The starting design is a nanobody that sits across several strands and neighboring loops of its target, an AMP-activated protein kinase glycogen-binding domain-containing protein from Victivallales.

The target, possibly a single domain of that protein: MRRRIMAGKNMTKTNRPIRRRVTFLLEDEPGKVVAVAGSFNDWLPDKQLVDKNGDGIYTGTMMLEPGVYEYKFVINGEWKIDERNPNFVPNDIGSLNSVLELESK

The starting nanobody: EVQLVESGGGLVQPGRSLTLSCAASGFTVDDYNMGWYRQAPGKQRELVAAIAGGIIYYADSVKGRFTISRDNAKNSIYLQMNSLRPEDTALYYCAAQERKGRSLSTYWGQGTQVTVSS

This is the structural model for those sequences.
Amino acid sequence: MRRRIMAGKNMTKTNRPIRRRVTFLLEDEPGKVVAVAGSFNDWLPDKQLVDKNGDGIYTGTMMLEPGVYEYKFVINGEWKIDERNPNFVPNDIGSLNSVLELESK
Amino acid sequence: EVQLVESGGGLVQPGRSLTLSCAASGFTVDDYNMGWYRQAPGKQRELVAAIAGGIIYYADSVKGRFTISRDNAKNSIYLQMNSLRPEDTALYYCAAQERKGRSLSTYWGQGTQVTVSS
């Protein structure tokens, strides 16, 4: 099964910048505990990705303001780059972070 | 203009080695985040190895078998692939990321085919 999901699209109007719906997707084995941590949540792995169908496709959605974010997946406690995302940068601890760029509408 | 030209692909037997090359023009490879990606039939493109500044990354499936390197004098990156397996069969792409202020732009080569078969 091959699915692509990069980012969601939101049409929300407020007095603040319009937030964008973002979907994170990881393909892995079923039965793992998966979270995403990044500049958007102070690098705390508190946003769980869920394998709703038990087929190893983990997804989770958040609302983020436009900007540039860095993140990693945390898979059974192991921190990993998003290998499906071609954008990455070096970090200060000798590894890489994935990069999510959300443009304004 | 940024250009990336991959070479070195071919048909090899399992257990053998290949070296892929990616010659770059229009930028200096030391200034960009560089990576090798592969796409097998029916699968999504996946990162195989990357070199960014002084940091090197390998996917778990290739650790200990593949080595990425950078040669600034030839403005090129390489992927040394040892102990090749049939599951390494894929179209291999070189990629370069340019930092434009706070944004990243990714440039892709055309790819070079690696086929590992008896």

Residues are numbered sequentially along each chain, without an antibody numbering scheme. All structures and binding changes here come from a computer model, not from laboratory measurement.

The interface centers on the target stretch from P86 to P90. Binder Y37 and Q97 hydrogen-bond to the backbone of target P86, and binder N33 to that of target F88. In the binder's CDR2 loop, A50, A52, I55 and Y57 cover a largely nonpolar target surface that includes I81, F88, P90 and L96. Its CDR3 loop reaches target N87, V89, V99 and E101. This design is the first running best, and each variant is built on the running best and compared with it.

The first variant combines N33M, A52W and Q97W. Binder N33 and Q97 both touch target F88 besides making their backbone hydrogen bonds, and A52 rests on target P90. Predicted affinity falls sharply. The model cannot place the nanobody reliably, so there are no new contacts to read. Lost hydrogen bonds and crowding by the tryptophans are both plausible causes, but no single swap can be blamed.

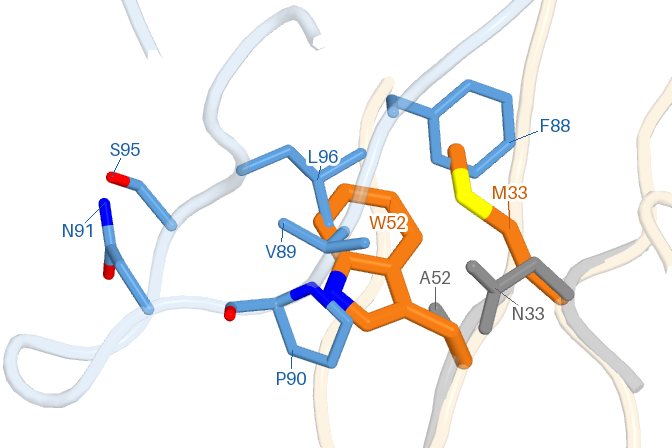
N33M and A52W laid onto the earlier pose near target F88 and P90, with old side chains gray, new ones orange and target residues blue. Here and below, any dashes link polar atoms that lie close in one sampled model; some don't hold up in repeat predictions, and the text doesn't count them.

The swap I55V shortens a CDR2 side chain that lies against target P90, G94, S95 and L96. Predicted affinity is essentially unchanged, and the swap is not kept. Valine reaches the same residues, and binder Q44 now touches target R84. The extra carbon of isoleucine appears to be dispensable.

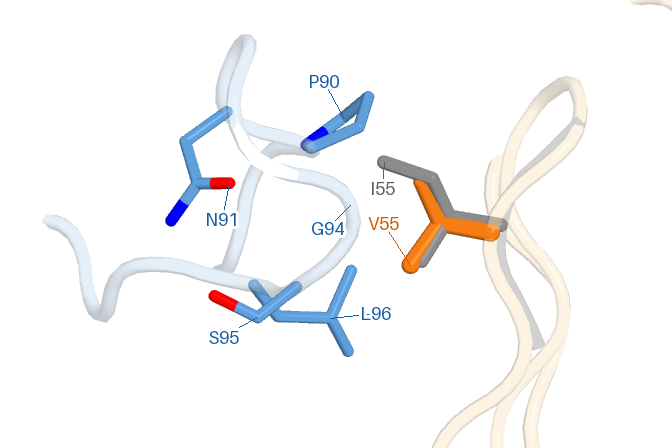
I55V beside target P90, G94, S95 and L96.

Next come A50V, Y57N and R102N together. Binder A50 touches target F88, Y57 covers target I81, E83 and L96 and hydrogen-bonds to E83, and R102 in CDR3 only grazes target V68. By the model, this variant is about as likely to bind as the start, which remains the running best. V50 still meets F88, while N57 retains only I81. New framework contacts, binder Q44 with target R84 and binder L47 with target I81, may offset the loss of the tyrosine.

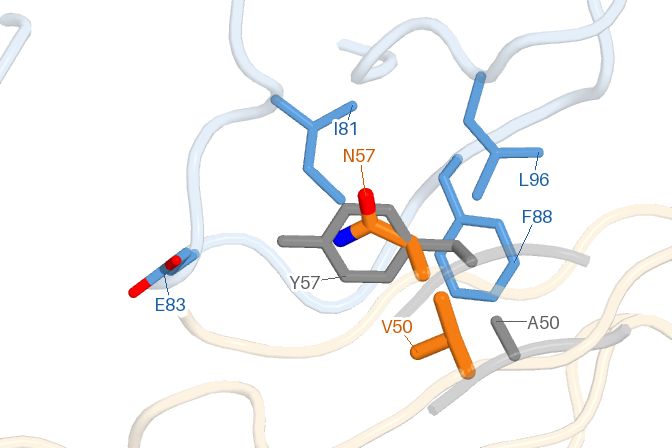
Y57N and A50V with target I81, E83, F88 and L96.

Another variant carries A59K in CDR2 with Q97N and E98R in CDR3. Binder A59 is just within reach of target E83, Q97 hydrogen-bonds to target P86 and N87 and touches F88, and E98 has no lasting contact. Predicted affinity rises, and all three swaps enter the running best. K59 forms a salt bridge with E83, N97 keeps the bond to the P86 backbone, and R98 finds no steady partner. Binder Q44 also meets target R84. Pairing a lysine with the target's glutamate is a plausible source of the gain, although this variant cannot separate the swaps.

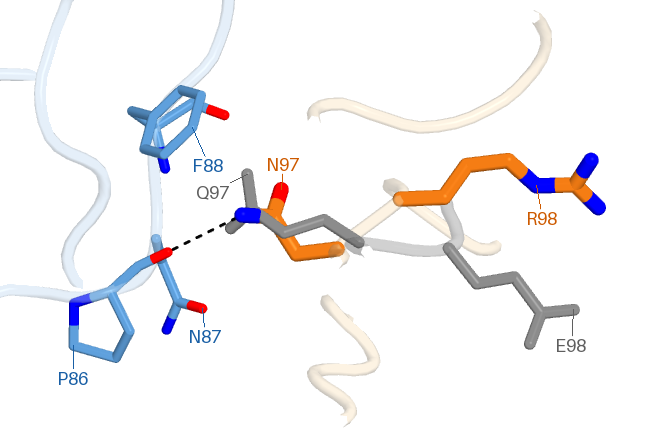
Q97N and E98R with target P86, N87 and F88.

N33D places a carboxylate in CDR1, where the binder's asparagine touches target F88 and hydrogen-bonds to its backbone. The variant is a poorer predicted binder, and no dependable pose emerges. Aspartate has nearly the shape of asparagine but is charged and cannot donate a hydrogen bond from its side chain, which suggests that the neutral amide matters here.

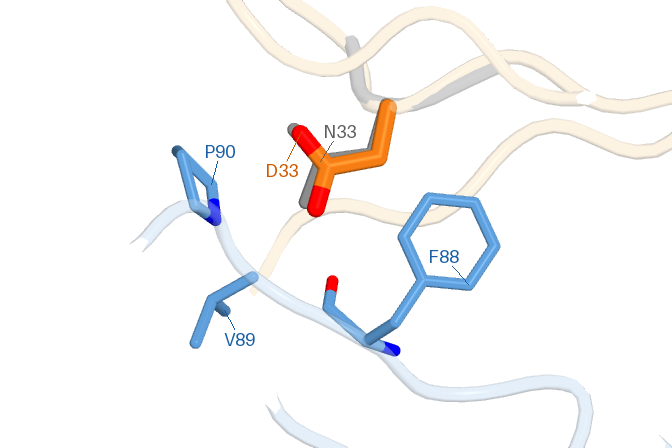
N33D laid onto the earlier pose, next to target F88, V89 and P90.

G35R, R99S and S103K are made together. Binder G35 in CDR1 has no regular contact with the target, while in CDR3, R99 forms a salt bridge with target E70 and S103 hydrogen-bonds to target E101. The model finds this variant far less likely to bind and leaves its placement uncertain. An arginine may not fit where only a glycine stood, but the CDR3 swaps could also contribute.

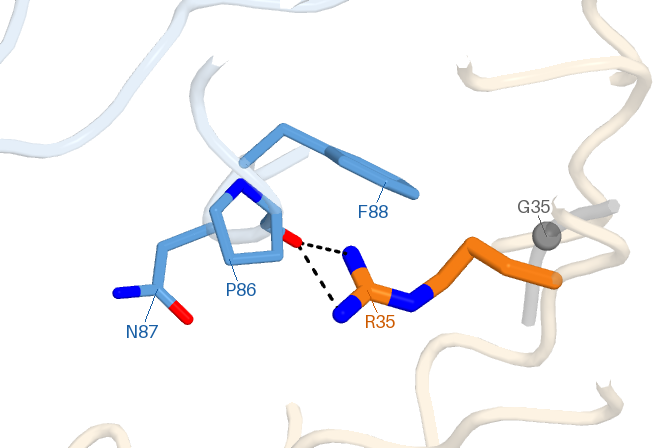
G35R with target P86, N87 and F88.

I55L keeps the size of the side chain facing target P90, G94, S95 and L96 but moves its branch point. Predicted affinity falls. Leucine touches the same residues, so the contacts alone do not explain the result. One possibility is that this surface fits a side chain branched at the beta carbon, next to the backbone, as isoleucine and valine both are.

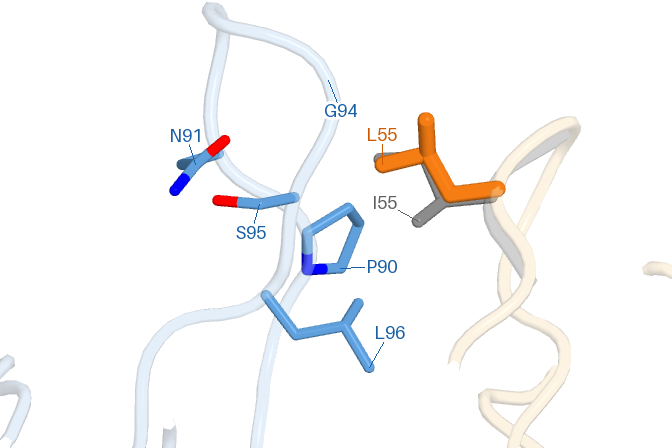
I55L against target P90, G94, S95 and L96.

In CDR3, T106N replaces a threonine that hydrogen-bonds to target N87. The swap is predicted to stabilize the complex and is carried forward. N106 bonds to the same partner, and the new contacts appear elsewhere: binder R99 now lies against target V68 and V89, and binder L104 against target E101. The amide reaches a little farther than the hydroxyl, and may hold N87 while letting the rest of the loop settle more closely.

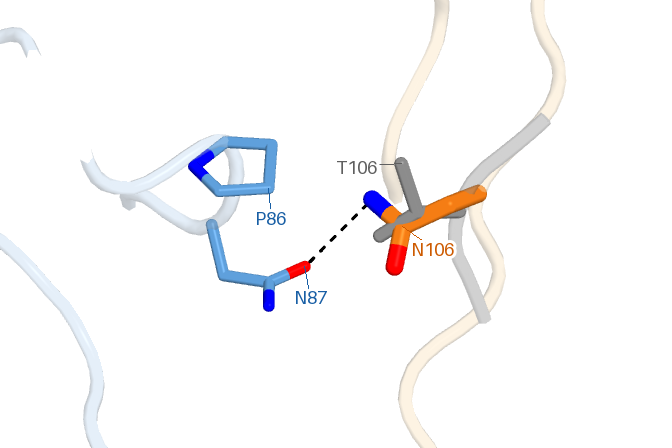
T106N beside target P86 and N87.

I55V is now made on this updated design, where the isoleucine still meets target P90, G94, S95 and L96. Predicted affinity holds steady, and the running best keeps I55. Valine again preserves those contacts, consistent with a site that accepts either of these beta-branched side chains.

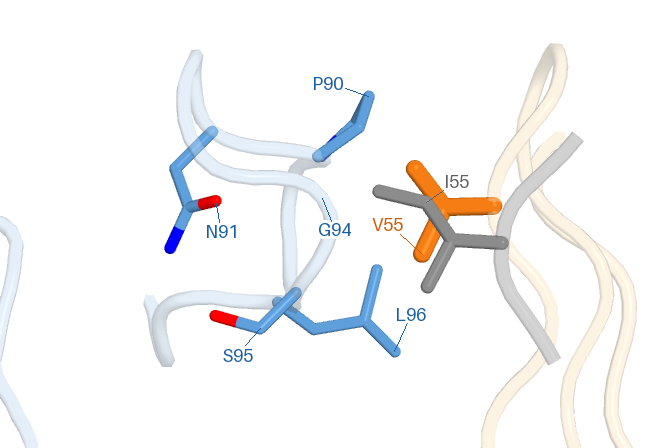
I55V with target P90, N91 and G94 to L96.

I55F puts an aromatic ring in place of the same isoleucine, between target P90 and the G94 to L96 stretch. The result is a much poorer predicted binder. Phenylalanine keeps G94 and L96 but loses P90 and S95. A large, flat ring probably cannot nestle where the compact aliphatic group does, so being hydrophobic seems insufficient.

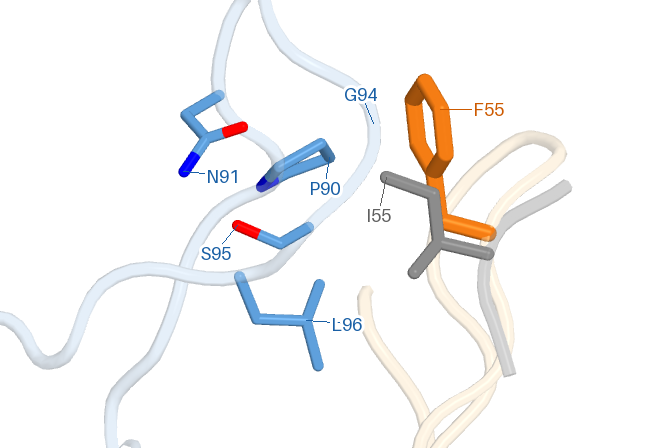
I55F near target P90, G94, S95 and L96.

I55H offers a smaller, more polar ring to the patch that the isoleucine covers. Predicted affinity falls steeply. Histidine touches target P90 and G94 but gives up S95 and L96. Each ring covers only part of the patch, which points to a mismatch of shape, and histidine may pay an added cost for shielding its polar atoms from water.

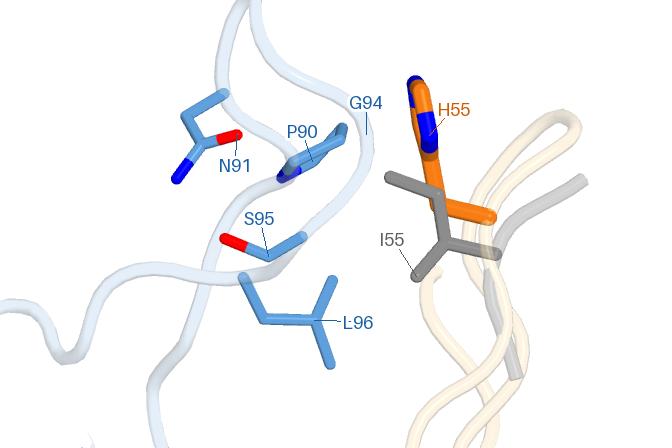
I55H near target P90, G94, S95 and L96.

G53Y adds a large side chain at a CDR2 glycine that makes no consistent contact with the target. The variant is neither a better nor a poorer predicted binder, and glycine stays. The tyrosine reaches target P90, and binder N97 gains a hydrogen bond to the backbone of target F88. Extra contacts need not bring a net benefit, and here they may be offset by the loss of backbone shapes that glycine allows.

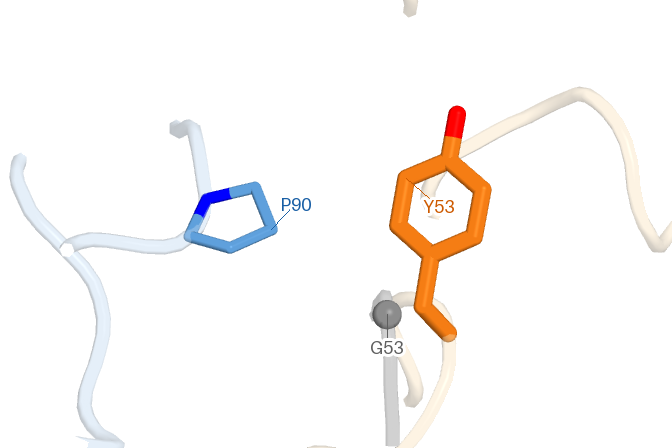
G53Y and target P90.

N97D makes an acid of the binder amide that hydrogen-bonds to the backbone of target P86. This swap is predicted to destabilize the complex. D97 loses that bond, instead touching target N87 and bonding to the F88 backbone. Binder N106 picks up P86, while binder R99 loses its salt bridge to target E70 and its contact with V89. Proline has no backbone NH, so a bond to P86 requires a donor for its carbonyl, and aspartate's lack of one is a likely cause.

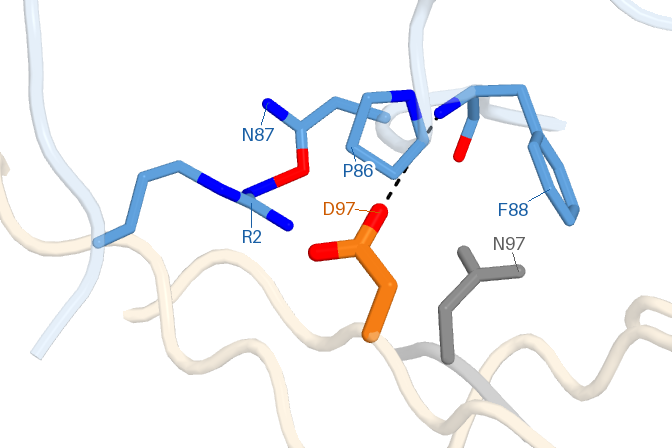
N97D with target P86, N87 and F88.

R99V removes a long, charged CDR3 side chain that lies along target V68 and V89 and pairs with E70. By the model, the variant is more likely to bind, and it becomes the running best. Binder V99 sits against target V89 and the target's own V99. Binder R102 gains contact with target V68, while binder L104 leaves target V99. A compact nonpolar group among the target's valines may be worth more than the salt bridge, since charge pairs at a surface compete with water.

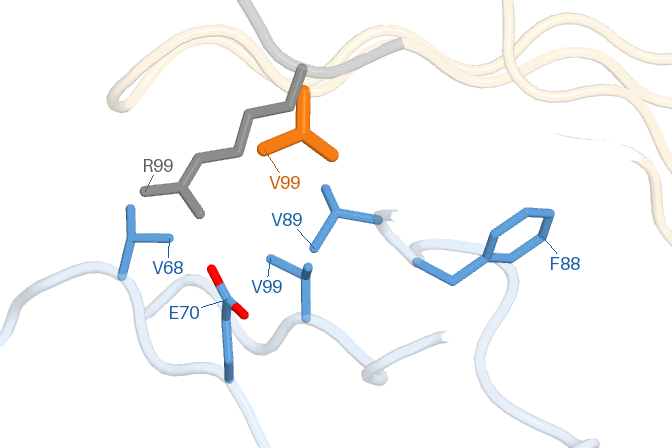
The binder swap R99V with target V68, E70, V89 and V99.

N106Q lengthens by one carbon the binder side chain that hydrogen-bonds to target N87. Predicted affinity drops. Glutamine keeps the bond and adds contact with target P86, so the contacts give no clear reason. Because threonine, asparagine and glutamine all reach N87, the preference for asparagine may lie in the geometry of the bond.

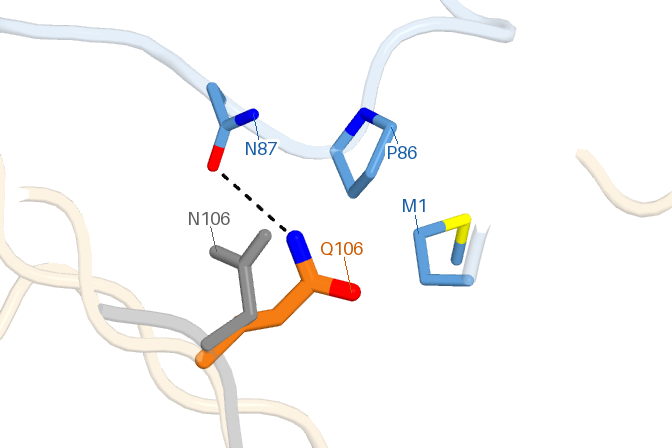
N106Q beside target P86 and N87.

N97M replaces the asparagine that, in the running best, bonds to the backbone of target P86 and also leans on F88. The model predicts a strongly destabilized complex. Methionine touches target N87 and F88 but makes no hydrogen bond. Binder L47 gains contact with F88, and binder R102 loses target V68. Nonpolar contact apparently cannot stand in for a polar link to this stretch of backbone.

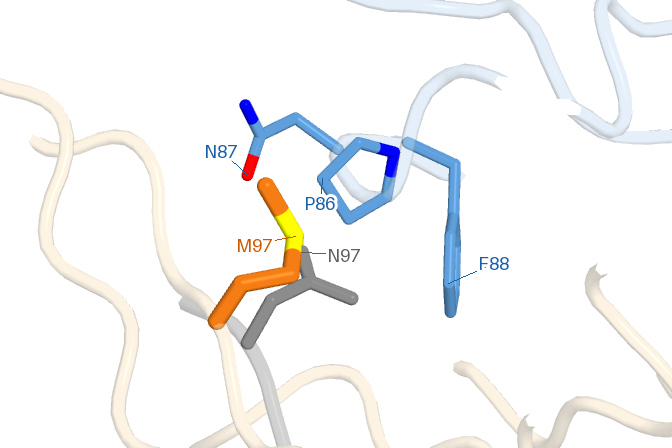
N97M with target P86, N87 and F88.

I55L is tested again, now with binder N106 and V99 in place and the isoleucine still against target P90, G94, S95 and L96. The variant is a poorer predicted binder. Leucine retains those neighbors, but binder Q44 loses a hydrogen bond to target R84, and binder Y57 no longer rests against target E83. The different branching may shift how the nanobody sits, although the earlier leucine variant shows no such losses.

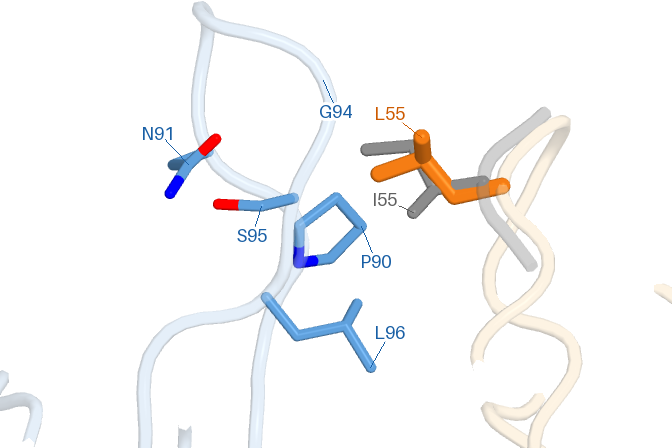
I55L with target P90, N91 and G94 to L96.

N97Q restores the starting glutamine in place of the asparagine that bonds to target P86 and touches F88. Predicted affinity falls. Glutamine bonds to the F88 backbone instead. Binder V99 loses target V89 and V99, and binder Q44 loses its bond to target R84, although binder L104 regains target V99. Glutamine does reach P86 in the starting design, so its extra length seems to be awkward in the loop as it now stands. This single swap supports asparagine here, without establishing its share of the earlier combined gain.

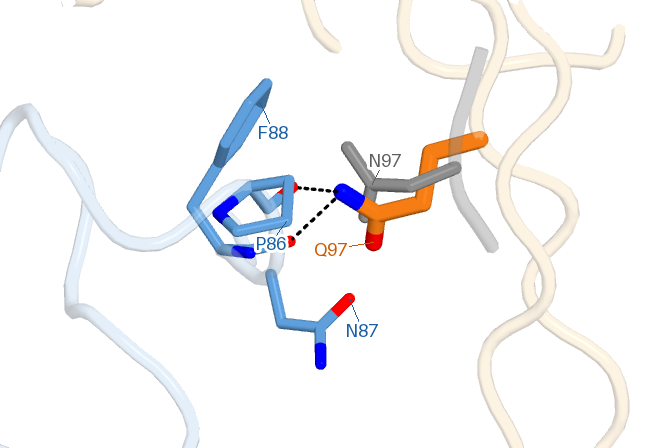
N97Q with target P86, N87 and F88.

A50K, I55A and V99I together alter nonpolar parts of the interface. Binder A50 touches target F88, I55 covers target P90 and G94 to L96, and binder V99 meets target V89 and V99. This variant is far less likely to bind, by the model, which settles on no trustworthy arrangement of the chains. A charge beside F88, a gap beside L96 or crowding among the valines could each be responsible.

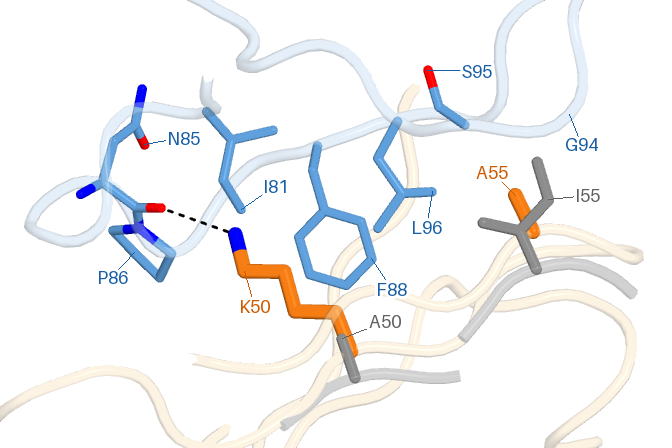
I55A and A50K with target I81, F88, G94, S95 and L96.

The best design overall is the R99V variant, which carries A59K, Q97N, E98R, R99V and T106N. It is a far better predicted binder than the start, and its interface is modelled with confidence.

Its sequence: EVQLVESGGGLVQPGRSLTLSCAASGFTVDDYNMGWYRQAPGKQRELVAAIAGGIIYYKDSVKGRFTISRDNAKNSIYLQMNSLRPEDTALYYCAANRVKGRSLSNYWGQGTQVTVSS

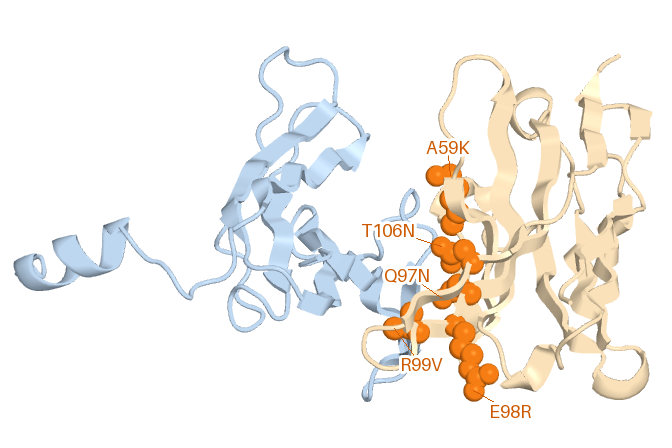
The whole final complex, with the target pale blue, the binder pale orange and the side chains that differ from the start as orange spheres.

Against this target, the predictions favor short, neutral amides along P86, N87 and F88. Binder N33 bonds to the F88 backbone, N97 to the P86 backbone and N106 to N87. Aspartate at binder position 33 or 97, methionine at 97, and the longer glutamine at 97 or 106 all lower predicted affinity.

Around this polar center, the predictions favor compact nonpolar side chains. Binder position 55 takes isoleucine or valine against target P90 and G94 to L96, while leucine and especially the rings of phenylalanine and histidine are best avoided. At binder position 99, valine against target V89 and V99 is preferred to arginine. A lysine at binder position 59 complements target E83, although its benefit is never tested alone. Keeping binder positions 35, 50 and 52 small is also prudent, with the caution that the evidence against large residues there comes only from combined swaps.